Target, a PLAT repeat-containing protein from Thiorhodococcus drewsii (possibly a single domain of it): MRLSPQQEINPSPFPLNVSQVQVPNGKYVKTGANVWSEYDASGKPTYKFRETNRDAWSVYLNDPSRNVQLQLDLHRKWVSYGEDGGPKRDLYRITSAKG

Starting nanobody, numbered sequentially rather than by an antibody scheme: QVQLQESGGGLVQAGGSLRLSCAASERTSRLGIMGWFRQGPGKEREFAAAILTGNDNTYYADSVKGRFTISRDNDKNTVYLQMNSLKPDDTAVYYCAAIRGGGTVPADDQRFYDYWGQGTQVTVSS

A model of the two together, with the target as the first chain:
């Protein structure tokens, strides 16, 4: 199946421009300059994160109240979770993303 | 790794109240989601209540809404379940449980809870 010509020139959001990331039971939404909010499946806000960096593959988030790190890896399509700056493990598949 | 210890169970007459406590080996603000499940005689373990420790959003099973209140105390590493207007059907072993991950898992689904206490018995007599 072939995409329309317009869709072929409008690529999916890249990590540098992404503002929303969907996972099976919730989403992550950029709600401020360096602020991301996590929402559950019913649309209820759960946790907030500070964006610490982003690159061509990922957005990096920290919740300092728990010293928790997330990586929204749009290349691998995983949200990865780590604590205390330690190793991350894959937590949720990324099902879509938008700028 | 995370240790959870329940207390506060006991025998109480219908209409009475009990307060359960769950002491965690870490600050409750760090644990993501904490919850209470219960298993009555001859029944499967079922969800009662949960709290997201980042913003204190709470979730309740329909069977306990309006009667049970979950809360936490950051300074004591403790989560509480205040149980009011108790009925004989509330008789169960009550388990404290926790998830360290994010808050996008269903809080009422025991399959996502990684850490469990040993349980405390609540018996409600008529």
């Amino acid at each position: 199946m072939r995409l329309s010509p317009q869709q072929e020139i409008n690529p999916s959001p890249f990590p540098l421009n992404v503002s929303q990331v969907q996972v099976p039971n919730g989403k992550y939404v950029k709600t401020g300059a360096n602020v991301w909010s996590e929402y559950d499946a019913s649309g209820k806000p759960t946790y907030k994160f500070r964006e610490t960096n982003r690159d061509a593959w990922s957005v990096y988030l920290n919740d300092p109240s728990r010293n928790v790190q997330l990586q929204l890896d749009l290349h691998r399509k995983w949200v990865s979770y780590g604590e205390d700056g330690g190793p991350k493990r894959d937590l949720y598949r990324i099902t879509s993303a938008k700028g | 790794q995370v240790q959870l210890q329940e207390s506060g169970g006991g025998l109480v007459q219908a209409g009475g109240s009990l307060r359960l406590s769950c002491a965690a080996s870490e600050r409750t603000s760090r644990l993501g989601i904490m919850g209470w499940f219960r298993q009555g005689p001859g029944k499967e373990r079922e969800f009662a209540a949960a709290i997201l420790t980042g913003n204190d959003n709470t979730y309740y099973a329909d069977s306990v809404k309006g009667r049970f209140t979950i809360s936490r105390d950051n300074d004591k590493n403790t989560v509480y379940l205040q149980m009011n207007s108790l009925k004989p059907d509330d008789t169960a072993v009550y388990y404290c449980a926790a998830i360290r991950g994010g808050g996008t898992v269903p809080a009422d689904d025991q399959r996502f809870y990684d850490y469990w206490g040993q349980g405390t018995q609540v018996t409600v007599s008529s």

The structures and binding effects described here may be plausible, but all are computed predictions, not measurements.

## Mutant 1

What does L52->W + Y59->W do in the nanobody's CDR2?

Prediction: The mutant is less likely to bind than the starting design. L52 rests against the target's T46 and Y47, while Y59 hydrogen-bonds to target D40 and touches K44. The tryptophans may be too bulky, but the model cannot place this mutant reliably.

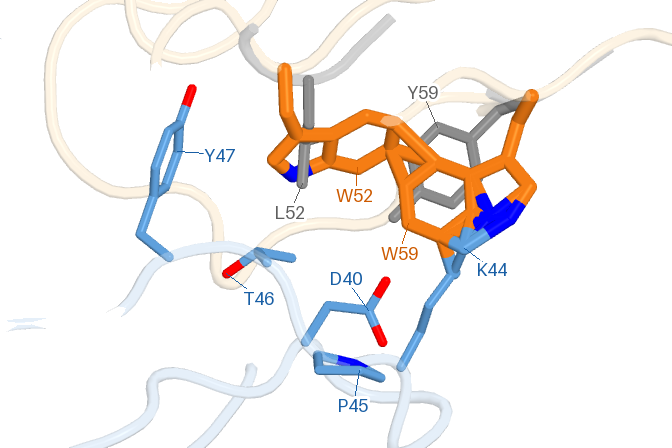
L52->W + Y59->W near target D40, K44, T46 and Y47, with old side chains gray, new ones orange and target residues blue. Throughout, dashed lines are the polar contacts of just the one model drawn; the text follows the consensus of the predictions, so the two can differ.

## Mutant 2

How does G103->K + T104->L fare in CDR3?

Prediction: Binding is about as likely as before. Lysine only grazes target Y92, and position 103 loses its backbone hydrogen bond to target E38. Leucine occupies much the same patch as threonine, against target G26, Y28, E38 and Y92. The nanobody's G102 also loses its bond to Y92.

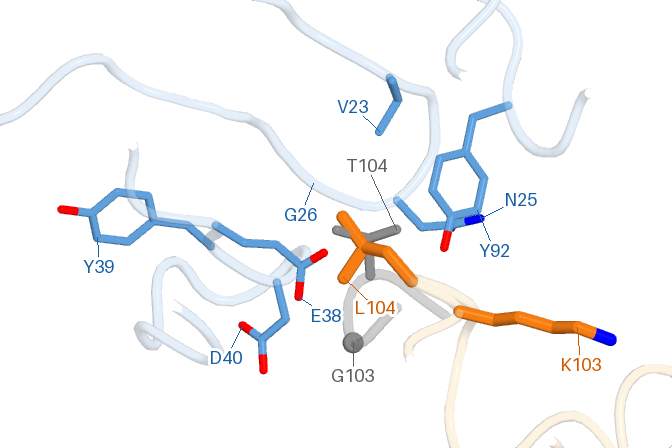
G103->K + T104->L beside target G26, E38, D40 and Y92.

## Mutant 3

What follows from G54->D in CDR2?

Prediction: By the model, binding becomes less likely. G54 only brushes target Y47, and the mutant has no dependable pose. The loop may need glycine's flexibility or tolerate charge poorly.

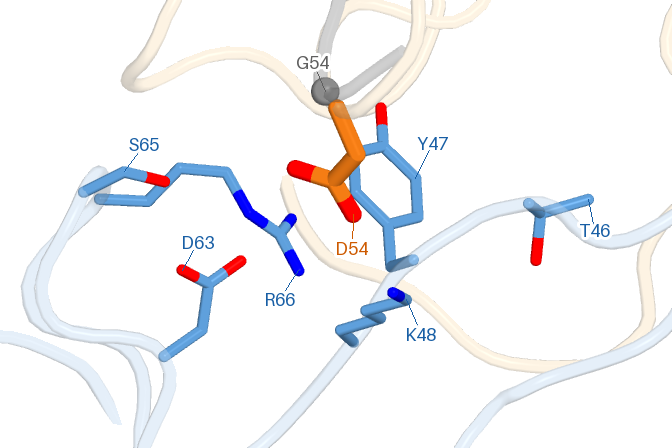
G54->D overlaid on the earlier pose, near target Y47, K48 and D63.

## Mutant 4

What happens with Y59->T alone?

Prediction: The odds of binding hardly move. Threonine is probably too short to reproduce tyrosine's contacts with target D40 and K44, so these may be dispensable, although the mutant's pose is uncertain.

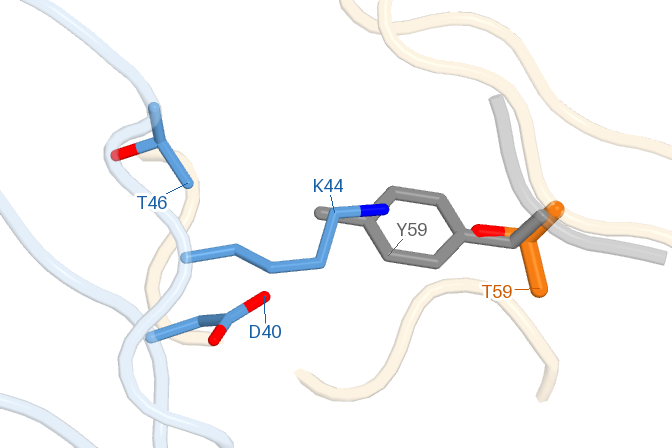
Y59->T with target D40, K44 and T46.

## Mutant 5

What about N55->Q in CDR2 together with R100->Y in CDR3?

Prediction: This pair is less likely to bind. N55 hydrogen-bonds to the backbone of target P45 and T46, and R100 forms a salt bridge with target E83. A longer amide or the lost charge could be responsible, but no reliable pose emerges. The starting design remains the running best.

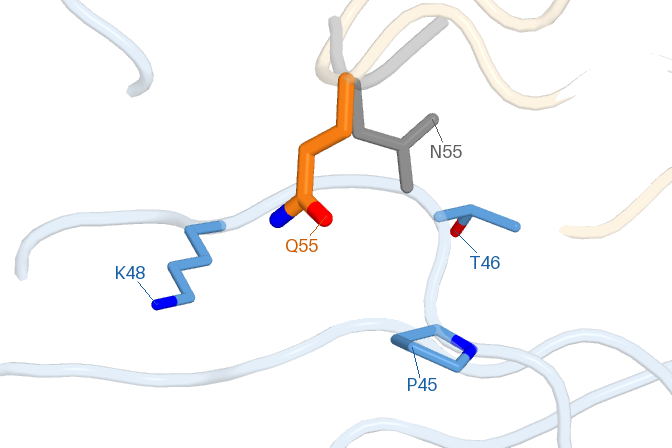
N55->Q overlaid on the earlier pose, beside target P45, T46 and K48.

## Mutant 6

What does G101->Y do in CDR3?

Prediction: The mutant is more likely to bind and becomes the running best. Glycine offers just a backbone hydrogen bond to target R66. Tyrosine settles among target F49, V68, L70, Y81 and L91 and hydrogen-bonds to Y28, E38 and Y81. Covering this largely hydrophobic surface apparently outweighs the loss of the nanobody's R100 salt bridge and backbone bonds from T53 and G103.

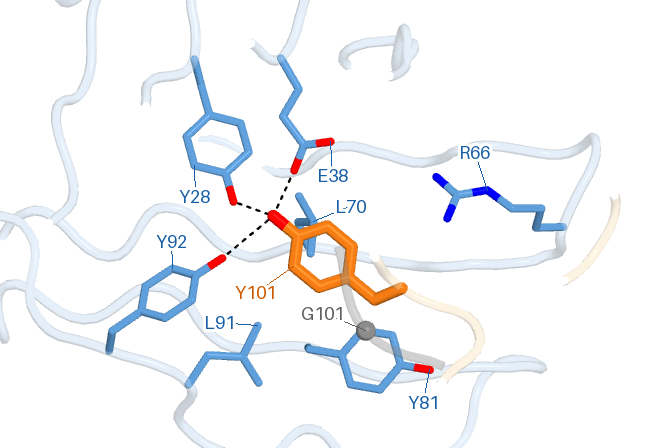
G101->Y among target Y28, E38, L70, Y81 and L91.

## Mutant 7

With Y101 in place, what does G103->L do?

Prediction: Binding is less likely than for the running best. G103 lies lightly against target N25, E38, D40 and T46. Leucine may not fit this arrangement of the loop, though the model offers no trustworthy pose to show it.

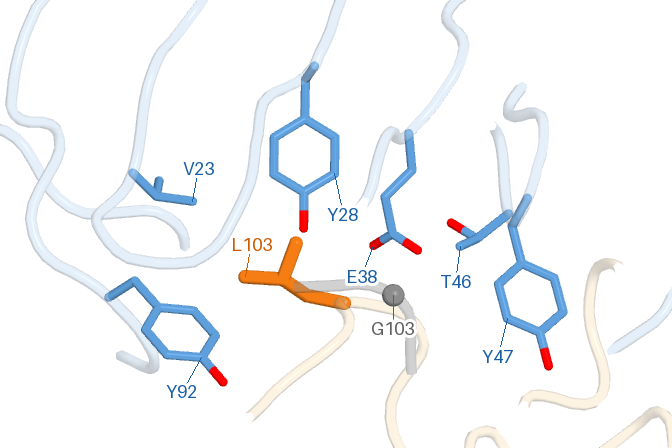
G103->L near target E38, T46, Y47 and Y92.

## Mutant 8

And Y101->K + G103->L?

Prediction: The model makes this mutant far less likely to bind, and cannot position it with confidence. Since G103->L alone costs less, lysine probably adds to the damage by putting a flexible, charged chain where a ring covers hydrophobic target residues.

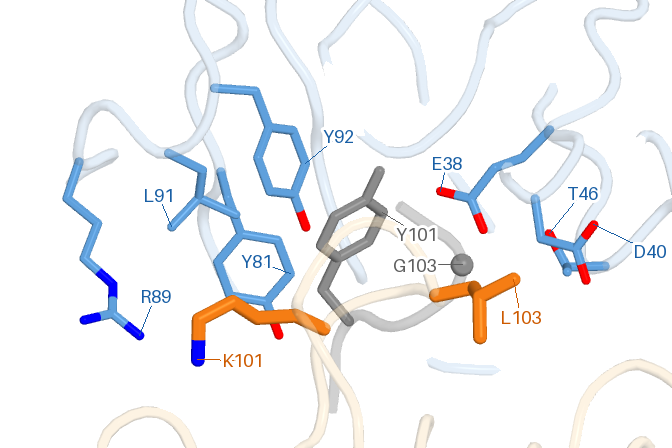
Y101->K + G103->L near target E38, Y81, R89 and L91.

## Mutant 9

How does N57->H in CDR2 compare?

Prediction: It is about as likely to bind as the running best. Asparagine's hydrogen bond to target D40 gives way to a faint contact with K44, while the nanobody's R100 regains its salt bridge to target E83. The two effects may offset each other.

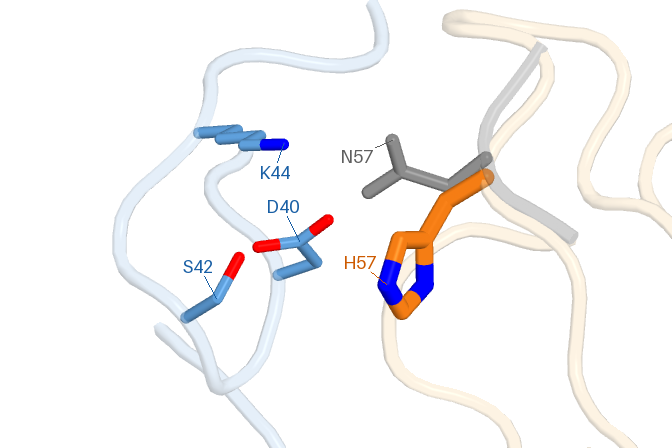
N57->H beside target D40, S42 and K44.

## Mutant 10

What comes of L52->N + T104->L?

Prediction: Binding becomes more likely, and both substitutions join the running best. N52 eases away from target T46. L104 gives up threonine's hydrogen bond to target Y28 but lies against V23, G26, Y28, E38, D40 and Y92, bonding to Y92 through its backbone. The pose shifts, and the nanobody's S29 and T53 gain backbone bonds to target Y47. Neither substitution can take sole credit.

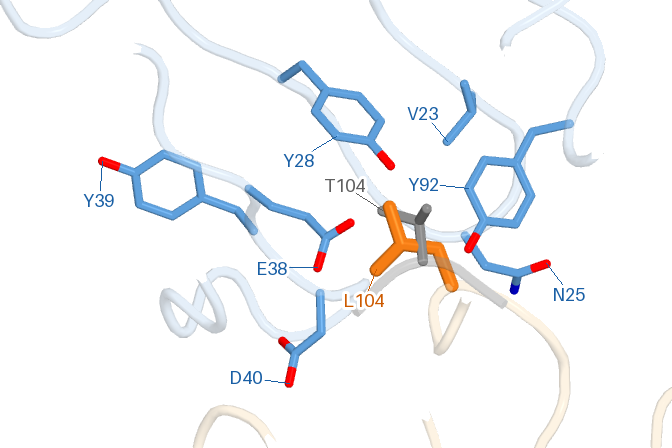
T104->L among target V23, Y28, E38, D40 and Y92.

## Mutant 11

What is the effect of Y101->H?

Prediction: The likelihood of binding is essentially unchanged. In the shifted pose, tyrosine contacts target V68 and Y81 and hydrogen-bonds to E83. Histidine keeps Y81, reaches L91 and bonds to R89 instead, suggesting that another flat, polar ring can serve.

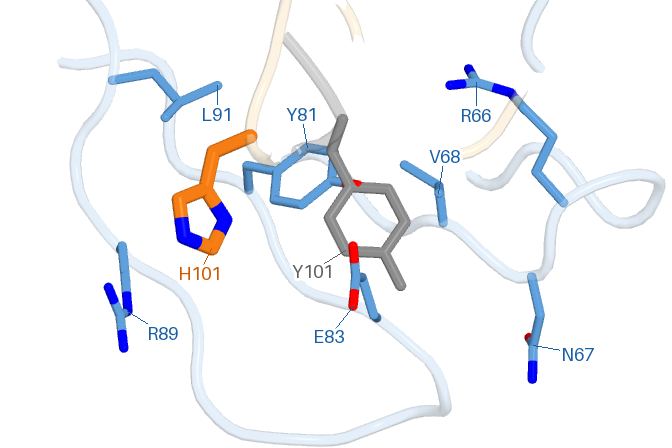
Y101->H with target Y81, E83, R89 and L91.

## Mutant 12

How does Y101->F + G102->R turn out?

Prediction: The mutant is less likely to bind. Phenylalanine stays against target Y81 but cannot hydrogen-bond to E83, and arginine leans on target Y92, which glycine only skims. The nanobody's E26 also approaches the like-charged target E83. Either substitution could be the cause.

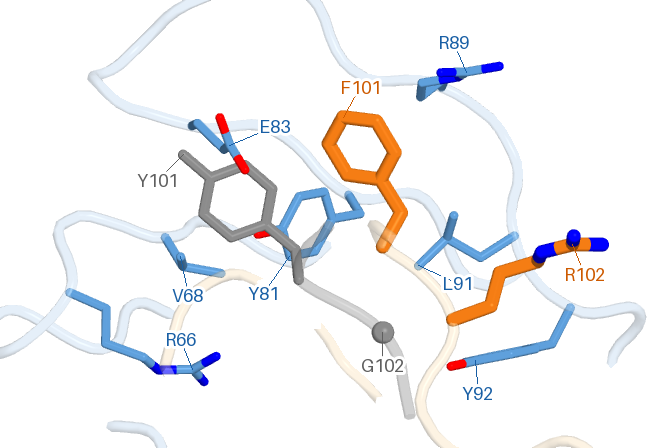
Y101->F + G102->R near target Y81, E83, L91 and Y92.

## Mutant 13

What does P106->A do in CDR3?

Prediction: By the model, it makes binding less likely. Both residues make only slight contact with target N25, so contacts do not explain the result. Proline's rigidity may help shape the loop.

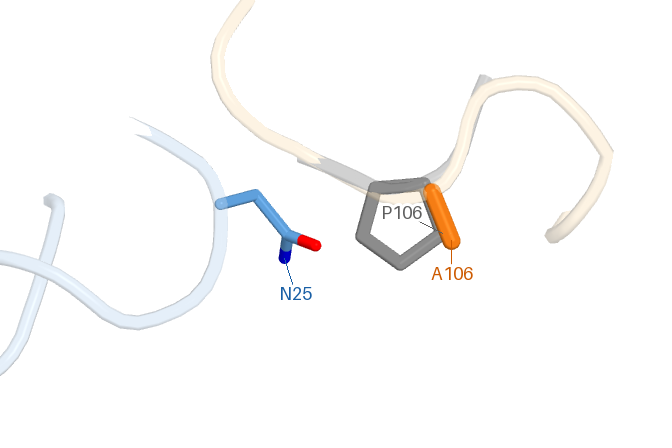
P106->A next to target N25.

## Mutant 14

What happens with D114->Y, late in CDR3?

Prediction: Binding is far less likely. Aspartate scarcely meets target R89, whereas tyrosine hydrogen-bonds to it and contacts Y81. However, the nanobody's S29 and T53 lose their backbone bonds to target Y47, and its G103 loses one to Y92. The new contacts seem to come at the expense of the wider fit.

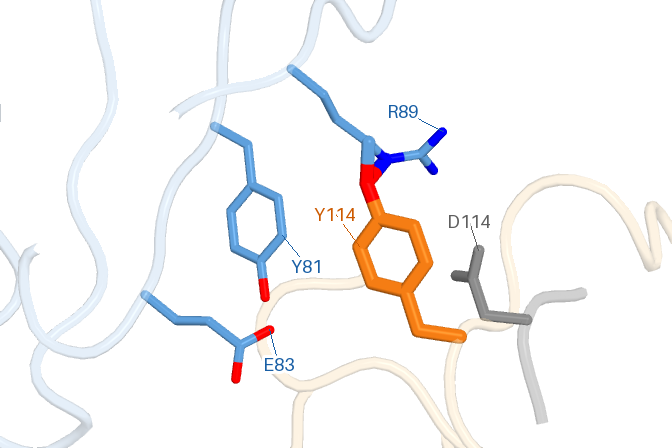
D114->Y beside target Y81, E83 and R89.

## Mutant 15

What does Y101->K do on its own?

Prediction: This mutant is less likely to bind than the running best. Lysine touches target L91 but gives up tyrosine's contacts with V68, Y81 and E83. It also brings a positive charge near target R89, which probably repels it.

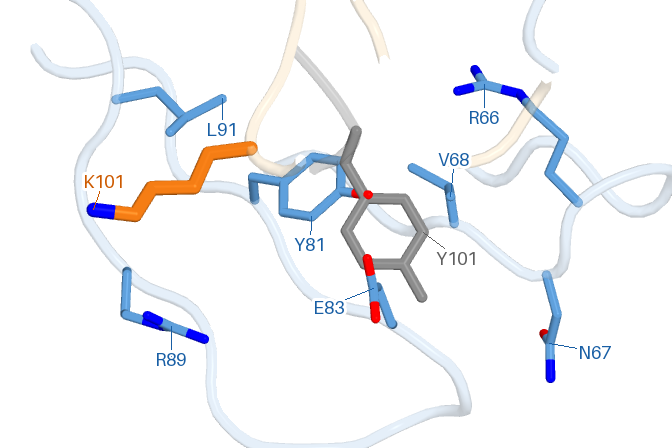
Y101->K near target Y81, E83, R89 and L91.

## Mutant 16

How about L104->S?

Prediction: The mutant is far less likely to bind. Serine hydrogen-bonds to target E38 and still touches Y92, but leaves V23, G26 and Y28 uncovered. The nanobody's backbone bonds from S29 and T53 to target Y47, and from G103 to Y92, disappear too. Nonpolar bulk here appears to steady the whole interface.

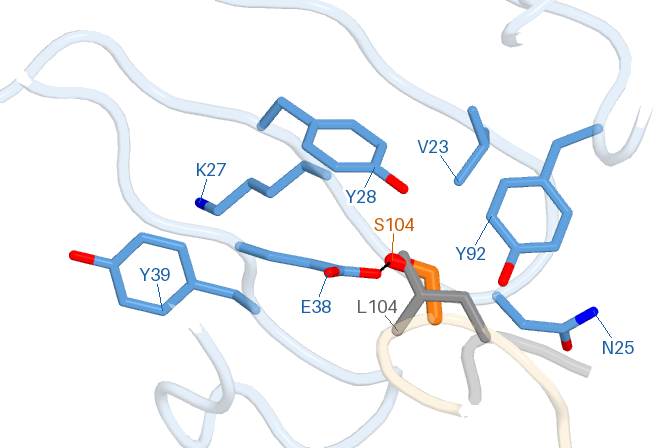
L104->S with target V23, Y28, E38 and Y92.

## Mutant 17

What does T53->S + G103->L do to the running best?

Prediction: The pair is more likely to bind and is carried forward. Serine preserves threonine's hydrogen bonds to target Y47. Leucine keeps the backbone bond to target Y92 and adds contact with T46 and Y47. The nanobody's R30 gains a salt bridge to target D84, while its G54 loses a bond to Y47. G103->L alone was unfavorable earlier, so the shifted pose or the smaller S53 may make room for it.

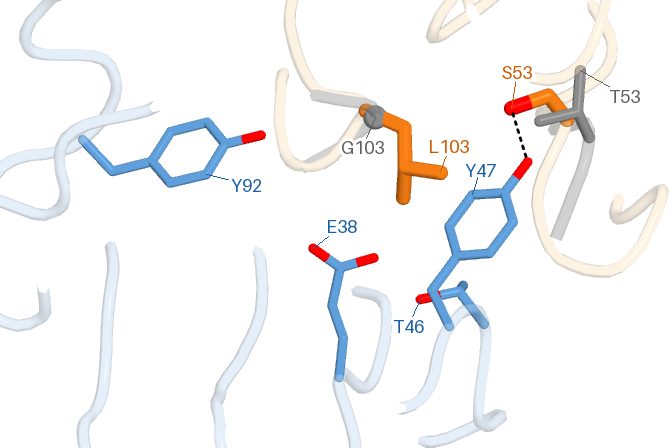
T53->S + G103->L beside target T46, Y47 and Y92.

## Mutant 18

What follows from Y101->I?

Prediction: Binding becomes far less likely. Isoleucine contacts target Y81 and R89 as tyrosine now does, and adds L91, so the contacts alone do not explain the drop. A branched side chain may be a poor stand-in for a flat ring.

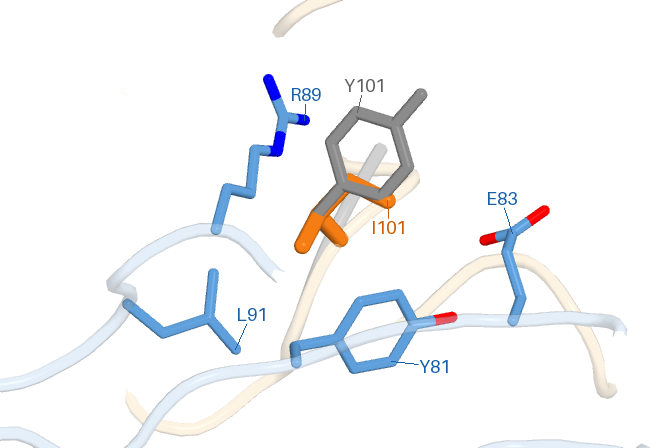
Y101->I among target Y81, R89 and L91.

## Mutant 19

What does S29->K do in CDR1?

Prediction: The chance of binding stays about level, and the running best is retained. Serine's backbone bond to target Y47 is lost, and lysine only brushes Y47 and R66, so that bond seems dispensable on its own.

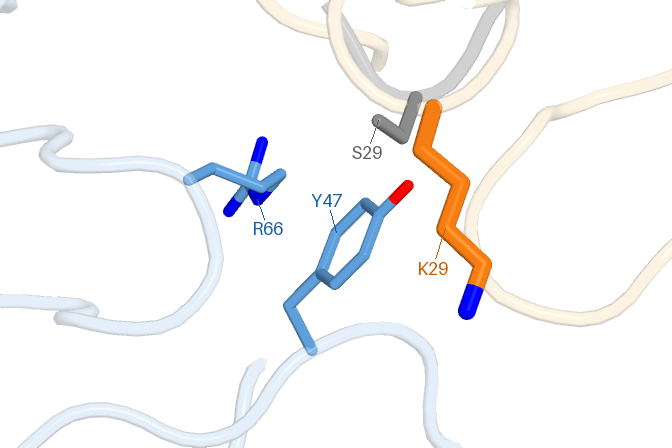
S29->K near target Y47 and R66.

## What the predictions favor

The best design overall is mutant 17, carrying L52->N + T53->S + G101->Y + G103->L + T104->L. It has a confidently modelled interface and is predicted to be far more likely to bind than the starting nanobody.

Final sequence: QVQLQESGGGLVQAGGSLRLSCAASERTSRLGIMGWFRQGPGKEREFAAAINSGNDNTYYADSVKGRFTISRDNDKNTVYLQMNSLKPDDTAVYYCAAIRYGLLVPADDQRFYDYWGQGTQVTVSS

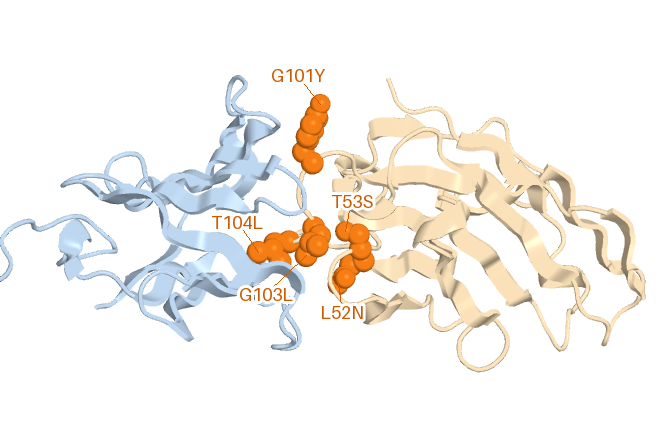
The final complex, with the target pale blue, the nanobody pale orange and side chains that differ from the start as orange spheres.

The predictions favor an interface led by CDR3. Nanobody position 101 wants a flat ring, tyrosine or histidine, against target Y81 and R89. Position 104 suits leucine, covering target V23, G26, Y28 and Y92. Leucine at 103 reaches target T46 and Y47, but is favored only in the design that also has N52, S53 and L104. Proline is preferred to alanine at 106.

Around this core, the nanobody's small polar S53 and N55 hydrogen-bond to target Y47, D40 and the P45 backbone. Its R30 and R100 face the acidic patch of target E83 and D84, although gaining a salt bridge there does not reliably improve the prediction. Nanobody positions 29, 57 and 59 tolerate some change.

The model disfavors lysine or isoleucine at 101, serine at 104, aspartate at 54, tyrosine at 114, and paired tryptophans at 52 and 59. It also argues against adding local contacts at the cost of the combined backbone bonds to target Y47 and Y92.